Nanobody substitutions against an Anopheles kinase

The nanobody covers a patch of an Anopheles kinase where helices meet loops, a surface of charged and polar side chains, exposed backbone and a few hydrophobic groups. All structures here are computed, and each binding verdict comes from assessing a modelled interface, with nothing measured.

Target sequence: AGLEWPCIMDVKIGRRTWDPLATPEKRRAEEGKYKACRQRYGLCIPGFQFYAVRKGGALVRHGKDYGKRLTEDNIRDAFLLYLNATEDGRLSRTLLERFLADLRIIRDWARKQTTFRLYSSSVLLVYDAAQLGQCDDSALQRNTSLNASNGQTVAAPLAVKARMIDFAHAFPVDASEAGTVDDNYLQGVESLVGLFEQFLAAEGNVD

Starting binder sequence: QVQLQESGGGLVQPGGSLRLSCAASGTDIKYNMMGWYRQAPGKERELVASIGYLDFTYYAESVEGRFTISRDNVKNTLYLQMNSLKPEDTAMYYCRDFYSDSWGQGTQVTVSS

Computed backbone of the complex, before any changes:
């Protein structure tokens, strides 16, 4: 009943991660972390793990050191790796559509909410790599398969989700900013949705 | 170091127009939420308009339909187009970068007959 090959990515959202109570020292420390990707995309990747379907389900983990080396030019590669792209860069259309369904809900909420500012919160991406063949993944069907031998059905709860987490630094919007959305959070979510939309569009353009 | 410099204020008759500019350095305003505030004598500073990522805007009710916030990413400059000006728009106008919490020195707008 649990996930067989849980692939998990922590996507920290926001160009600014320091909250209103941060000291000048804390602010300077936060400004220095993940700077390239945070400034360009409004997000960074503190860590992720995935099960490599073309390597027999081998577990691969990447932590903060990997995330800190990401640049605006190669952050897409981290997502392709996490999503089990083929060597020629093809991805499961079903996996992308399922993630986008959740991510668009988060984006639509973020476009409208004027109550909170979120600092250092994350969107957690989760999927089960054992189920990629069950999701109509013709790009990955060659040498790997999802473990369907356990009798899992298509009607079972989907093992692809994006969820908002880490609200320890959520603050009410100050009166001097009343009526405005959380632009810092929205920028990162819009970038994340945009990246996945680009990935999905590329699957439509590559036959 | 973020620096914001406002210009374009002045004396104008009721019904007139002005365009305020805020030249920014030390930050790339394309990616920032930016805003215009105003402060009349004896009053608190109030948010007039803001523009965020992907150009989502907010306007205070008192100026909606008359003021337009915009930016030029090549010049790294924020603008406030102020039309149909009224005496109650008289105030010092300040540019703010929400990312760095930086403020300009302000430019005075005076609307009087």
């Amino acid at each position: 009943a649990g996930l067989e090959w849980p692939c998990i990515m922590d996507v920290k959202i926001g160009r600014r991660t320091w909250d209103p109570l941060a000291t000048p020292e804390k602010r300077r420390a936060e400004e220095g972390k993940y700077k390239a990707c945070r400034q360009r995309y409004g997000l960074c990747i503190p860590g992720f793990q995935f099960y490599a379907v073309r390597k027999g389900g081998a577990l691969v983990r990447h932590g903060k050191d990997y995330g800190k080396r990401l640049t605006e030019d190669n952050i897409r590669d981290a997502f392709l790796l996490y999503l089990n792209a083929t060597e020629d860069g093809r991805l499961s259309r079903t996996l992308l559509e399922r993630f986008l369904a959740d991510l668009r809900i988060i984006r639509d909420w973020a476009r409208k909410q004027t109550t909170f500012r979120l600092y250092s919160s994350s969107v957690l991406l989760v999927y089960d790599a054992a189920q990629l063949g069950q999701c109509d993944d013709s790009a990955l069907q060659r040498n790997t398969s999802l473990n369907a031998s356990n009798g899992q059905t298509v009607a079972a709860p989907l093992a692809v989700k994006a969820r908002m987490i880490d609200f320890a630094h959520a603050f009410p919007v100050d009166a001097s900013e009343a009526g405005t959305v959380d632009d810092n959070y929205l920028q990162g979510v819009e970038s994340l949705v945009g990246l996945f939309e680009q990935f999905l569009a590329a699957e439509g353009n590559v036959d | 170091q973020v620096q914001l410099q406002e210009s374009g204020g002045g004396l104008v008759q009721p019904g007139g127009s002005l365009r305020l500019s805020c030249a920014a350095s030390g930050t790339d305003i394309k990616y920032n939420m930016m805003g215009w505030y105003r402060q009349a004598p004896g009053k608190e500073r109030e948010l007039v308009a803001s523009i965020g990522y992907l150009d989502f805007t907010y306007y205070a009710e008192s100026v909606e339909g008359r003021f337009t916030i915009s930016r030029d990413n090549v010049k790294n400059t924020l603008y406030l187009q102020m039309n149909s000006l009224k005496p109650e728009d008289t105030a010092m106008y300040y540019c703010r970068d929400f990312y760095s919490d930086s403020w300009g020195q302000g430019t005075q707008v005076t609307v009087s007959s």

Residues are numbered sequentially along each chain, without an antibody numbering scheme. Substitutions are always in the binder, whose recognition loops are CDR1, CDR2 and CDR3.

In CDR2, binder Y53 rests against target Q187 and hydrogen-bonds through its backbone to target D183. Is binding impaired by Y53K?

Prediction: Yes, it is impaired, and the starting design stays. The variant cannot be placed reliably on the target. A flexible, charged lysine may be a poor replacement for a broad ring lying against this helix.

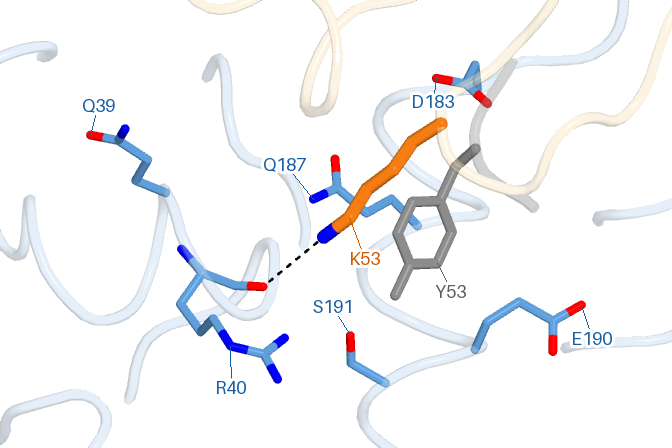
Y53K near target D183, Q187 and E190, with the old side chain gray, the new one orange and target residues blue. In every panel, a dashed line is a polar contact in that particular model; a bond that most other predictions lack is treated as absent in the text.

In CDR1, binder Y31 leans on target R15 and hydrogen-bonds to it through the backbone. Would Y31R be expected to raise or lower binding relative to the starting design?

Prediction: Raise it, most likely, and Y31R is carried forward. R31 keeps the backbone bond, adds another to target Q187, and bonds to the backbone of target Q39. Binder Y99 also gains a hydrogen bond to target Q39 while leaving target W18. These polar links plausibly outweigh the cost of a positive charge near target R15.

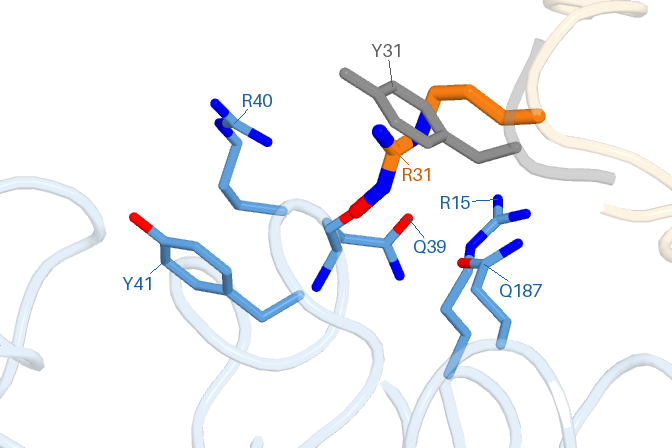
Y31R beside target R15, Q39, R40 and Q187.

In CDR3, binder Y99 now lies against target R15 and hydrogen-bonds to target Q39. What's the binding verdict on Y99L?

Prediction: Unfavorable, with much weaker binding, so Y99 stays. No dependable bound arrangement emerges. Leucine has neither a hydroxyl for hydrogen bonding nor an aromatic face for arginine, and either loss could matter.

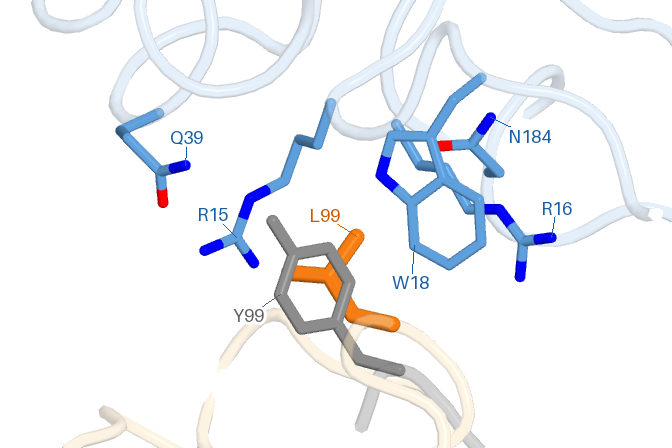
Y99L with target R15, R16, W18 and Q39.

Binder N32 hydrogen-bonds to target R15, while binder Y53 meets target D183, Q187 and E190. What do N32Y and Y53Q together do to the strength of the complex?

Prediction: They weaken it greatly, and both are dropped. The binder's placement becomes uncertain. Crowding at position 32 or loss of the ring at 53 could be responsible, but their effects cannot be separated.

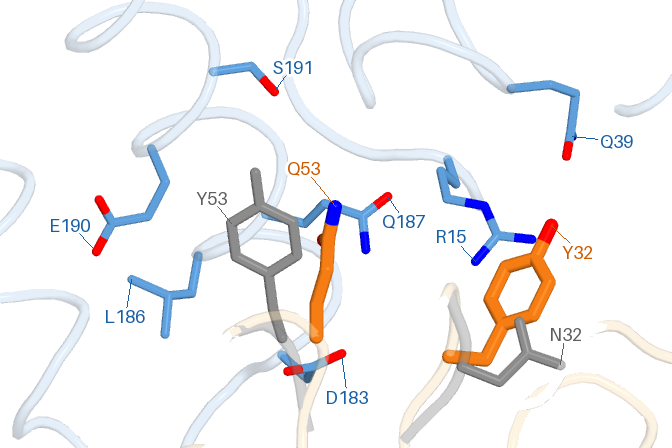
N32Y and Y53Q laid onto the earlier design's pose, near target R15, D183, Q187 and E190.

In CDR2, binder Y58 covers the target loop at G179 and T180. How does the Y58H variant compare in affinity with the best design so far?

Prediction: It matches it closely and is not adopted. Histidine covers the same residues and adds a hydrogen bond to the backbone of target G179. Its flat ring seems to do tyrosine's job, with no evident benefit from the new bond.

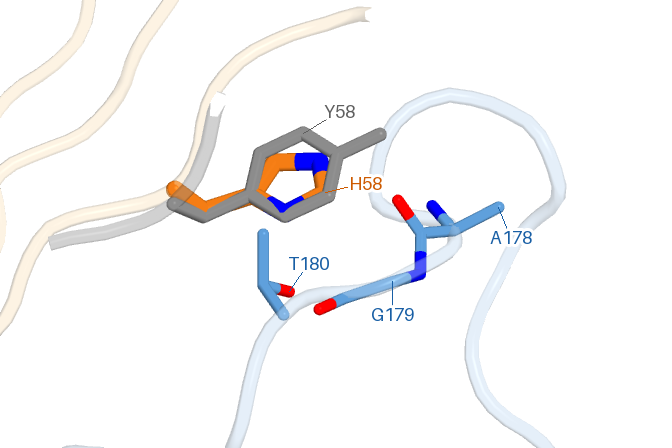
Y58H beside target A178, G179 and T180.

In CDR3, binder R96 forms a salt bridge with target E177. Is binding impaired by R96N?

Prediction: Yes, severely, so R96 is retained. The model finds no convincing way to seat the variant. Asparagine is short and neutral, so the likely cause is loss of the charge pairing with the glutamate.

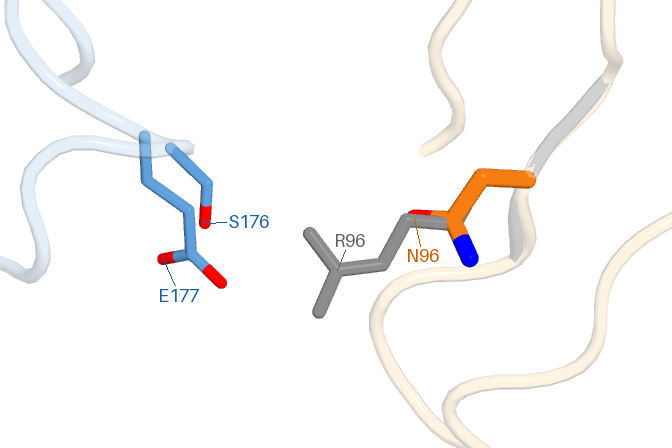
R96N laid onto the earlier design's pose, near target S176 and E177.

In CDR2, binder F56 presses against target R111 and L186. Would F56I be expected to raise or lower binding relative to the best design so far?

Prediction: Raise it, most likely, and F56I joins Y31R. Isoleucine only grazes target R111, V181 and L186. A smaller hydrophobic group may fit more comfortably, though such light contacts do not explain the gain.

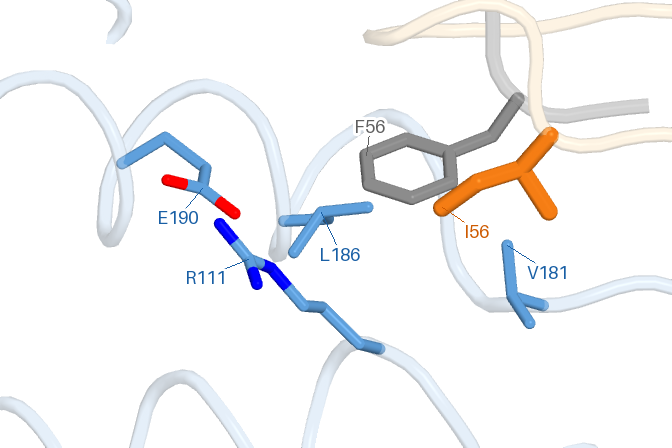
F56I among target R111, V181, L186 and E190.

Binder R31 hydrogen-bonds with target R15, Q39 and Q187, and binder Y58 sits on target G179 and T180. What's the binding verdict on R31Y with Y58H?

Prediction: Unfavorable, with weaker binding, and neither is kept. H58 bonds to the backbone of target A178 and G179. Y31 retains the backbone bonds to target R15 and Q187, but both it and binder Y99 lack the bond to target Q39. Since Y58H alone makes little difference in the earlier variant, losing the arginine is the likelier cause.

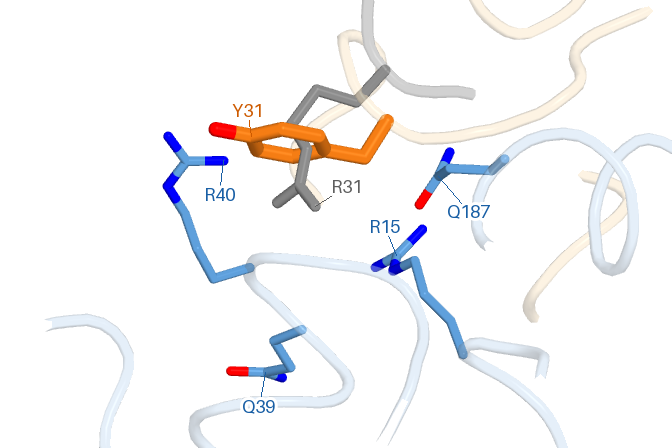
R31Y with target R15, Q39, R40 and Q187.

In CDR2, binder S50 just brushes target T180. What does S50T do to the strength of the complex?

Prediction: Nothing notable, so serine stays. Threonine makes fuller contact with target T180, but its extra methyl group apparently adds too little to matter.

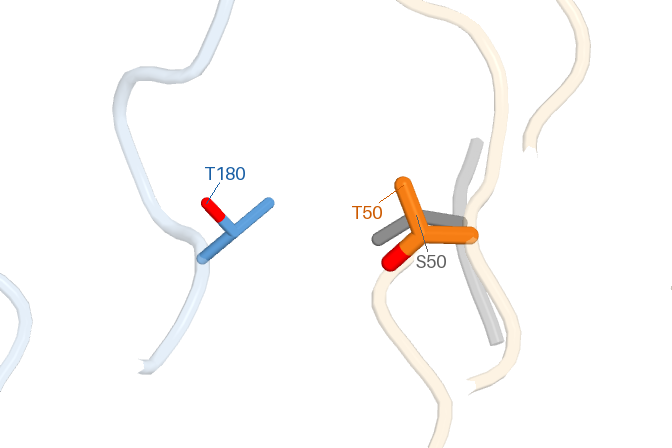
S50T next to target T180.

Binder R96 still pairs with the negative charge of target E177. How does the R96A variant compare in affinity with the best design so far?

Prediction: It falls far short and is discarded. Its position on the target is unresolved. Alanine and asparagine both fare badly here, which suggests that the site depends on arginine's charge and reach.

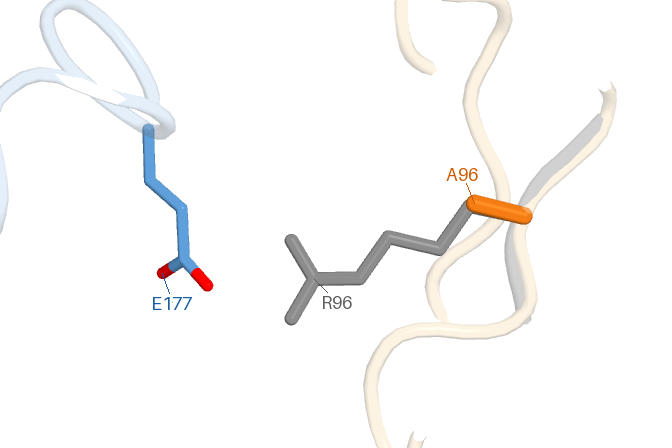
R96A laid onto the earlier design's pose, near target E177.

The ring of binder Y58 lies across target G179 and T180. Is binding impaired by Y58L?

Prediction: Yes, greatly, and Y58 remains. Leucine touches the same residues, and binder Y99 even gains contact with target R16, so the contacts alone do not account for the drop. Glycine leaves the loop's backbone exposed, and a flat ring may fit against it better than a branched side chain does.

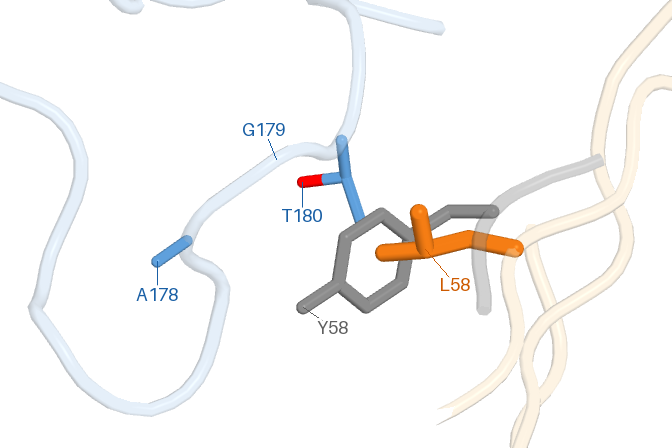
Y58L beside target A178, G179 and T180.

Y58F removes only the hydroxyl from that ring over target G179 and T180. Would it be expected to raise or lower binding?

Prediction: Neither, as binding is likely unchanged, and the best design so far stands. Phenylalanine preserves the same contacts, suggesting that the ring matters and the hydroxyl is dispensable.

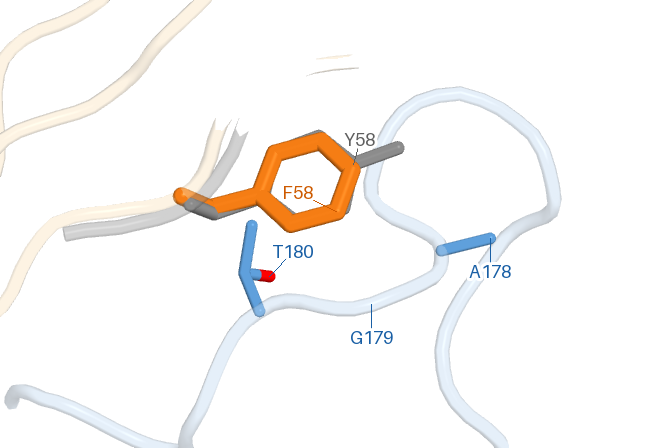
Y58F beside target A178, G179 and T180.

Binder Y53 lies along target L186, Q187 and E190, with its backbone bonded to target D183. What's the binding verdict on Y53F?

Prediction: Indifferent, with no real change, so tyrosine is kept. Phenylalanine holds those contacts and also settles against target D183, while binder L54 reaches target L186. Given the loss with lysine, the aromatic ring looks like the useful part here too.

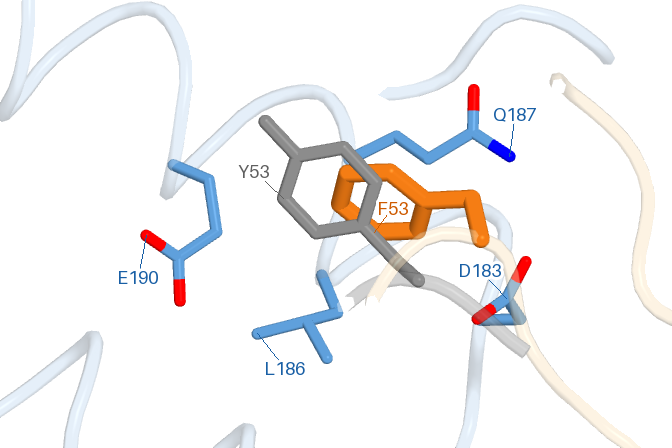
Y53F with target D183, L186, Q187 and E190.

In CDR3, binder S100 has no lasting contact with the target. What does S100T do to the strength of the complex?

Prediction: Nothing notable, and it is not carried forward. Binder Y37 gains some packing against target S176, but the threonine itself stays out of steady contact, which probably explains the lack of effect.

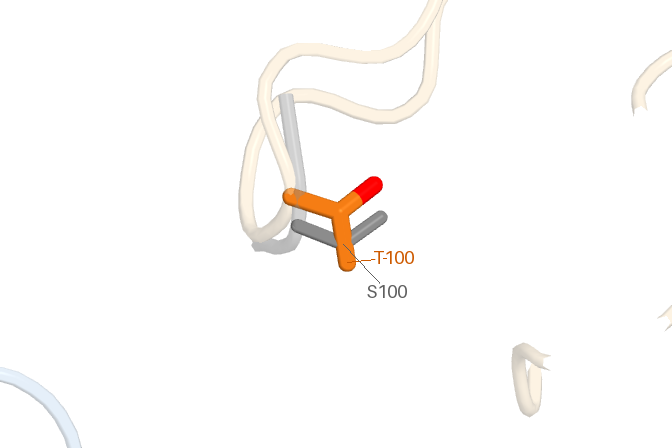
S100T, with no target residue close enough to be drawn.

Binder R31 links to target R15, Q39 and Q187, while binder Y58 covers target G179 and T180. How does a variant with R31Y and Y58K compare in affinity with the best design so far?

Prediction: It falls far short, and both substitutions are dropped. Y31 keeps hold of target R15 but lacks the bonds to target Q39 and Q187. K58 still touches the same loop residues, while binder Y53 loses contact with target E190. The missing hydrogen bonds and the missing ring at 58 may both contribute.

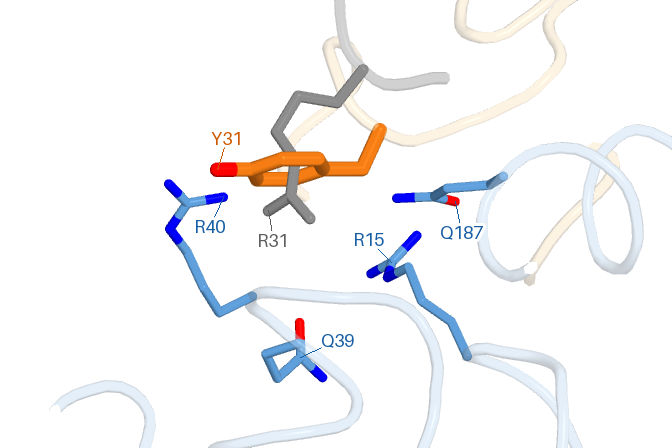
R31Y near target R15, Q39, R40 and Q187.

Binder M33 in CDR1 contacts target T180 and D183, and binder L54 in CDR2 rests on target E190. Is binding impaired by M33Q with L54S?

Prediction: Not at all. It is enhanced, and both are kept. Q33 stays against target D183 but leaves T180, S54 only skims target D183, L186 and E190, and binder Y53 no longer rests on target E190. Polar side chains may suit this acidic surface better than hydrophobic ones, although no new bond explains the gain and neither substitution can be credited alone.

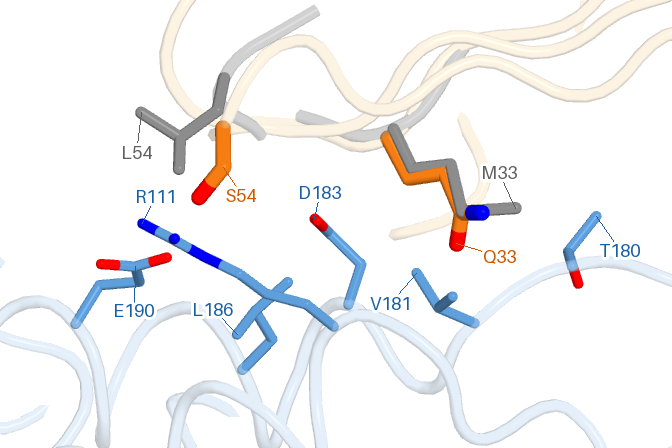
M33Q and L54S near target T180, D183, L186 and E190.

Binder Y99 continues to lie against target R15 and hydrogen-bond to target Q39. Would Y99D be expected to raise or lower binding relative to the best design so far?

Prediction: Lower it, most likely by a wide margin, so Y99 stays. The variant yields no trustworthy bound structure. Aspartate might seem a natural partner for arginine, but this result and the leucine one suggest that tyrosine's ring, reach or hydroxyl is needed.

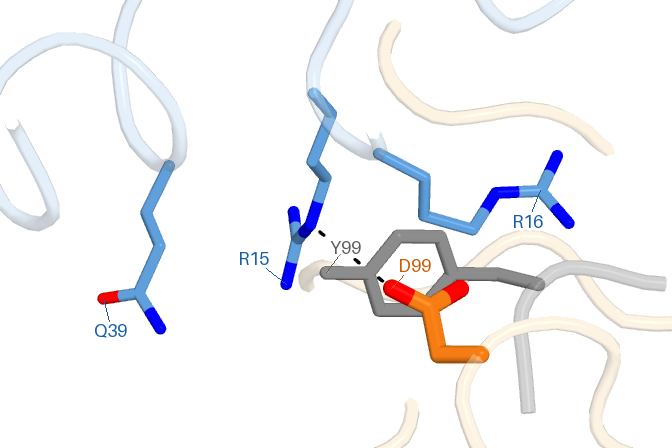
Y99D with target R15, R16 and Q39.

The best design overall carries Y31R, M33Q, L54S and F56I. Its interface is modelled with confidence, and it is predicted to bind far better than the starting design.

Final binder sequence: QVQLQESGGGLVQPGGSLRLSCAASGTDIKRNQMGWYRQAPGKERELVASIGYSDITYYAESVEGRFTISRDNVKNTLYLQMNSLKPEDTAMYYCRDFYSDSWGQGTQVTVSS

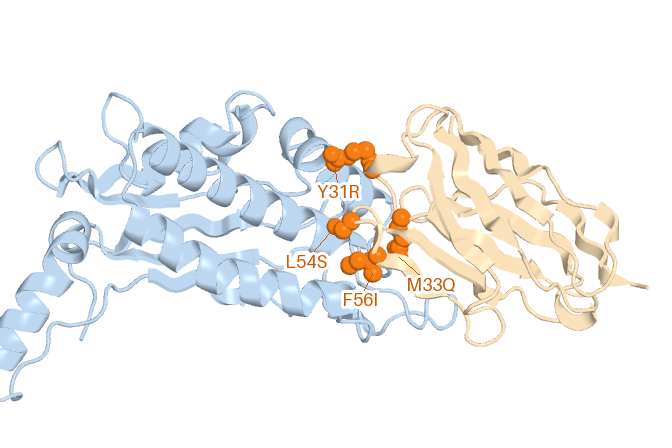
The whole final complex, with the target pale blue, the binder pale orange and the side chains that differ from the start as orange spheres.

What does this target want from a binder? The predictions favor arginine at binder position 96 to pair with target E177, and tyrosine at 99 to lie on target R15 and bond to Q39. They also favor arginine at 31, which in the final model hydrogen-bonds to target R15 and Q187 and to the backbone of target Q39 and R40. Aromatic rings are preferred at 53, against the helix carrying target Q187, and at 58, over target G179 and T180. Phenylalanine serves about as well as tyrosine at either, as does histidine at 58.

Around these, the predictions favor isoleucine at 56, beside target R111 and V181, and the polar pair of glutamine at 33 and serine at 54. Binder N32, Y37 and F98 meet target R15, S176 and E177 respectively, though none is tested alone. The changes to avoid, on predicted binding, are short neutral residues at 96, nonaromatic replacements at 53, 58 or 99, and a return to tyrosine at 31.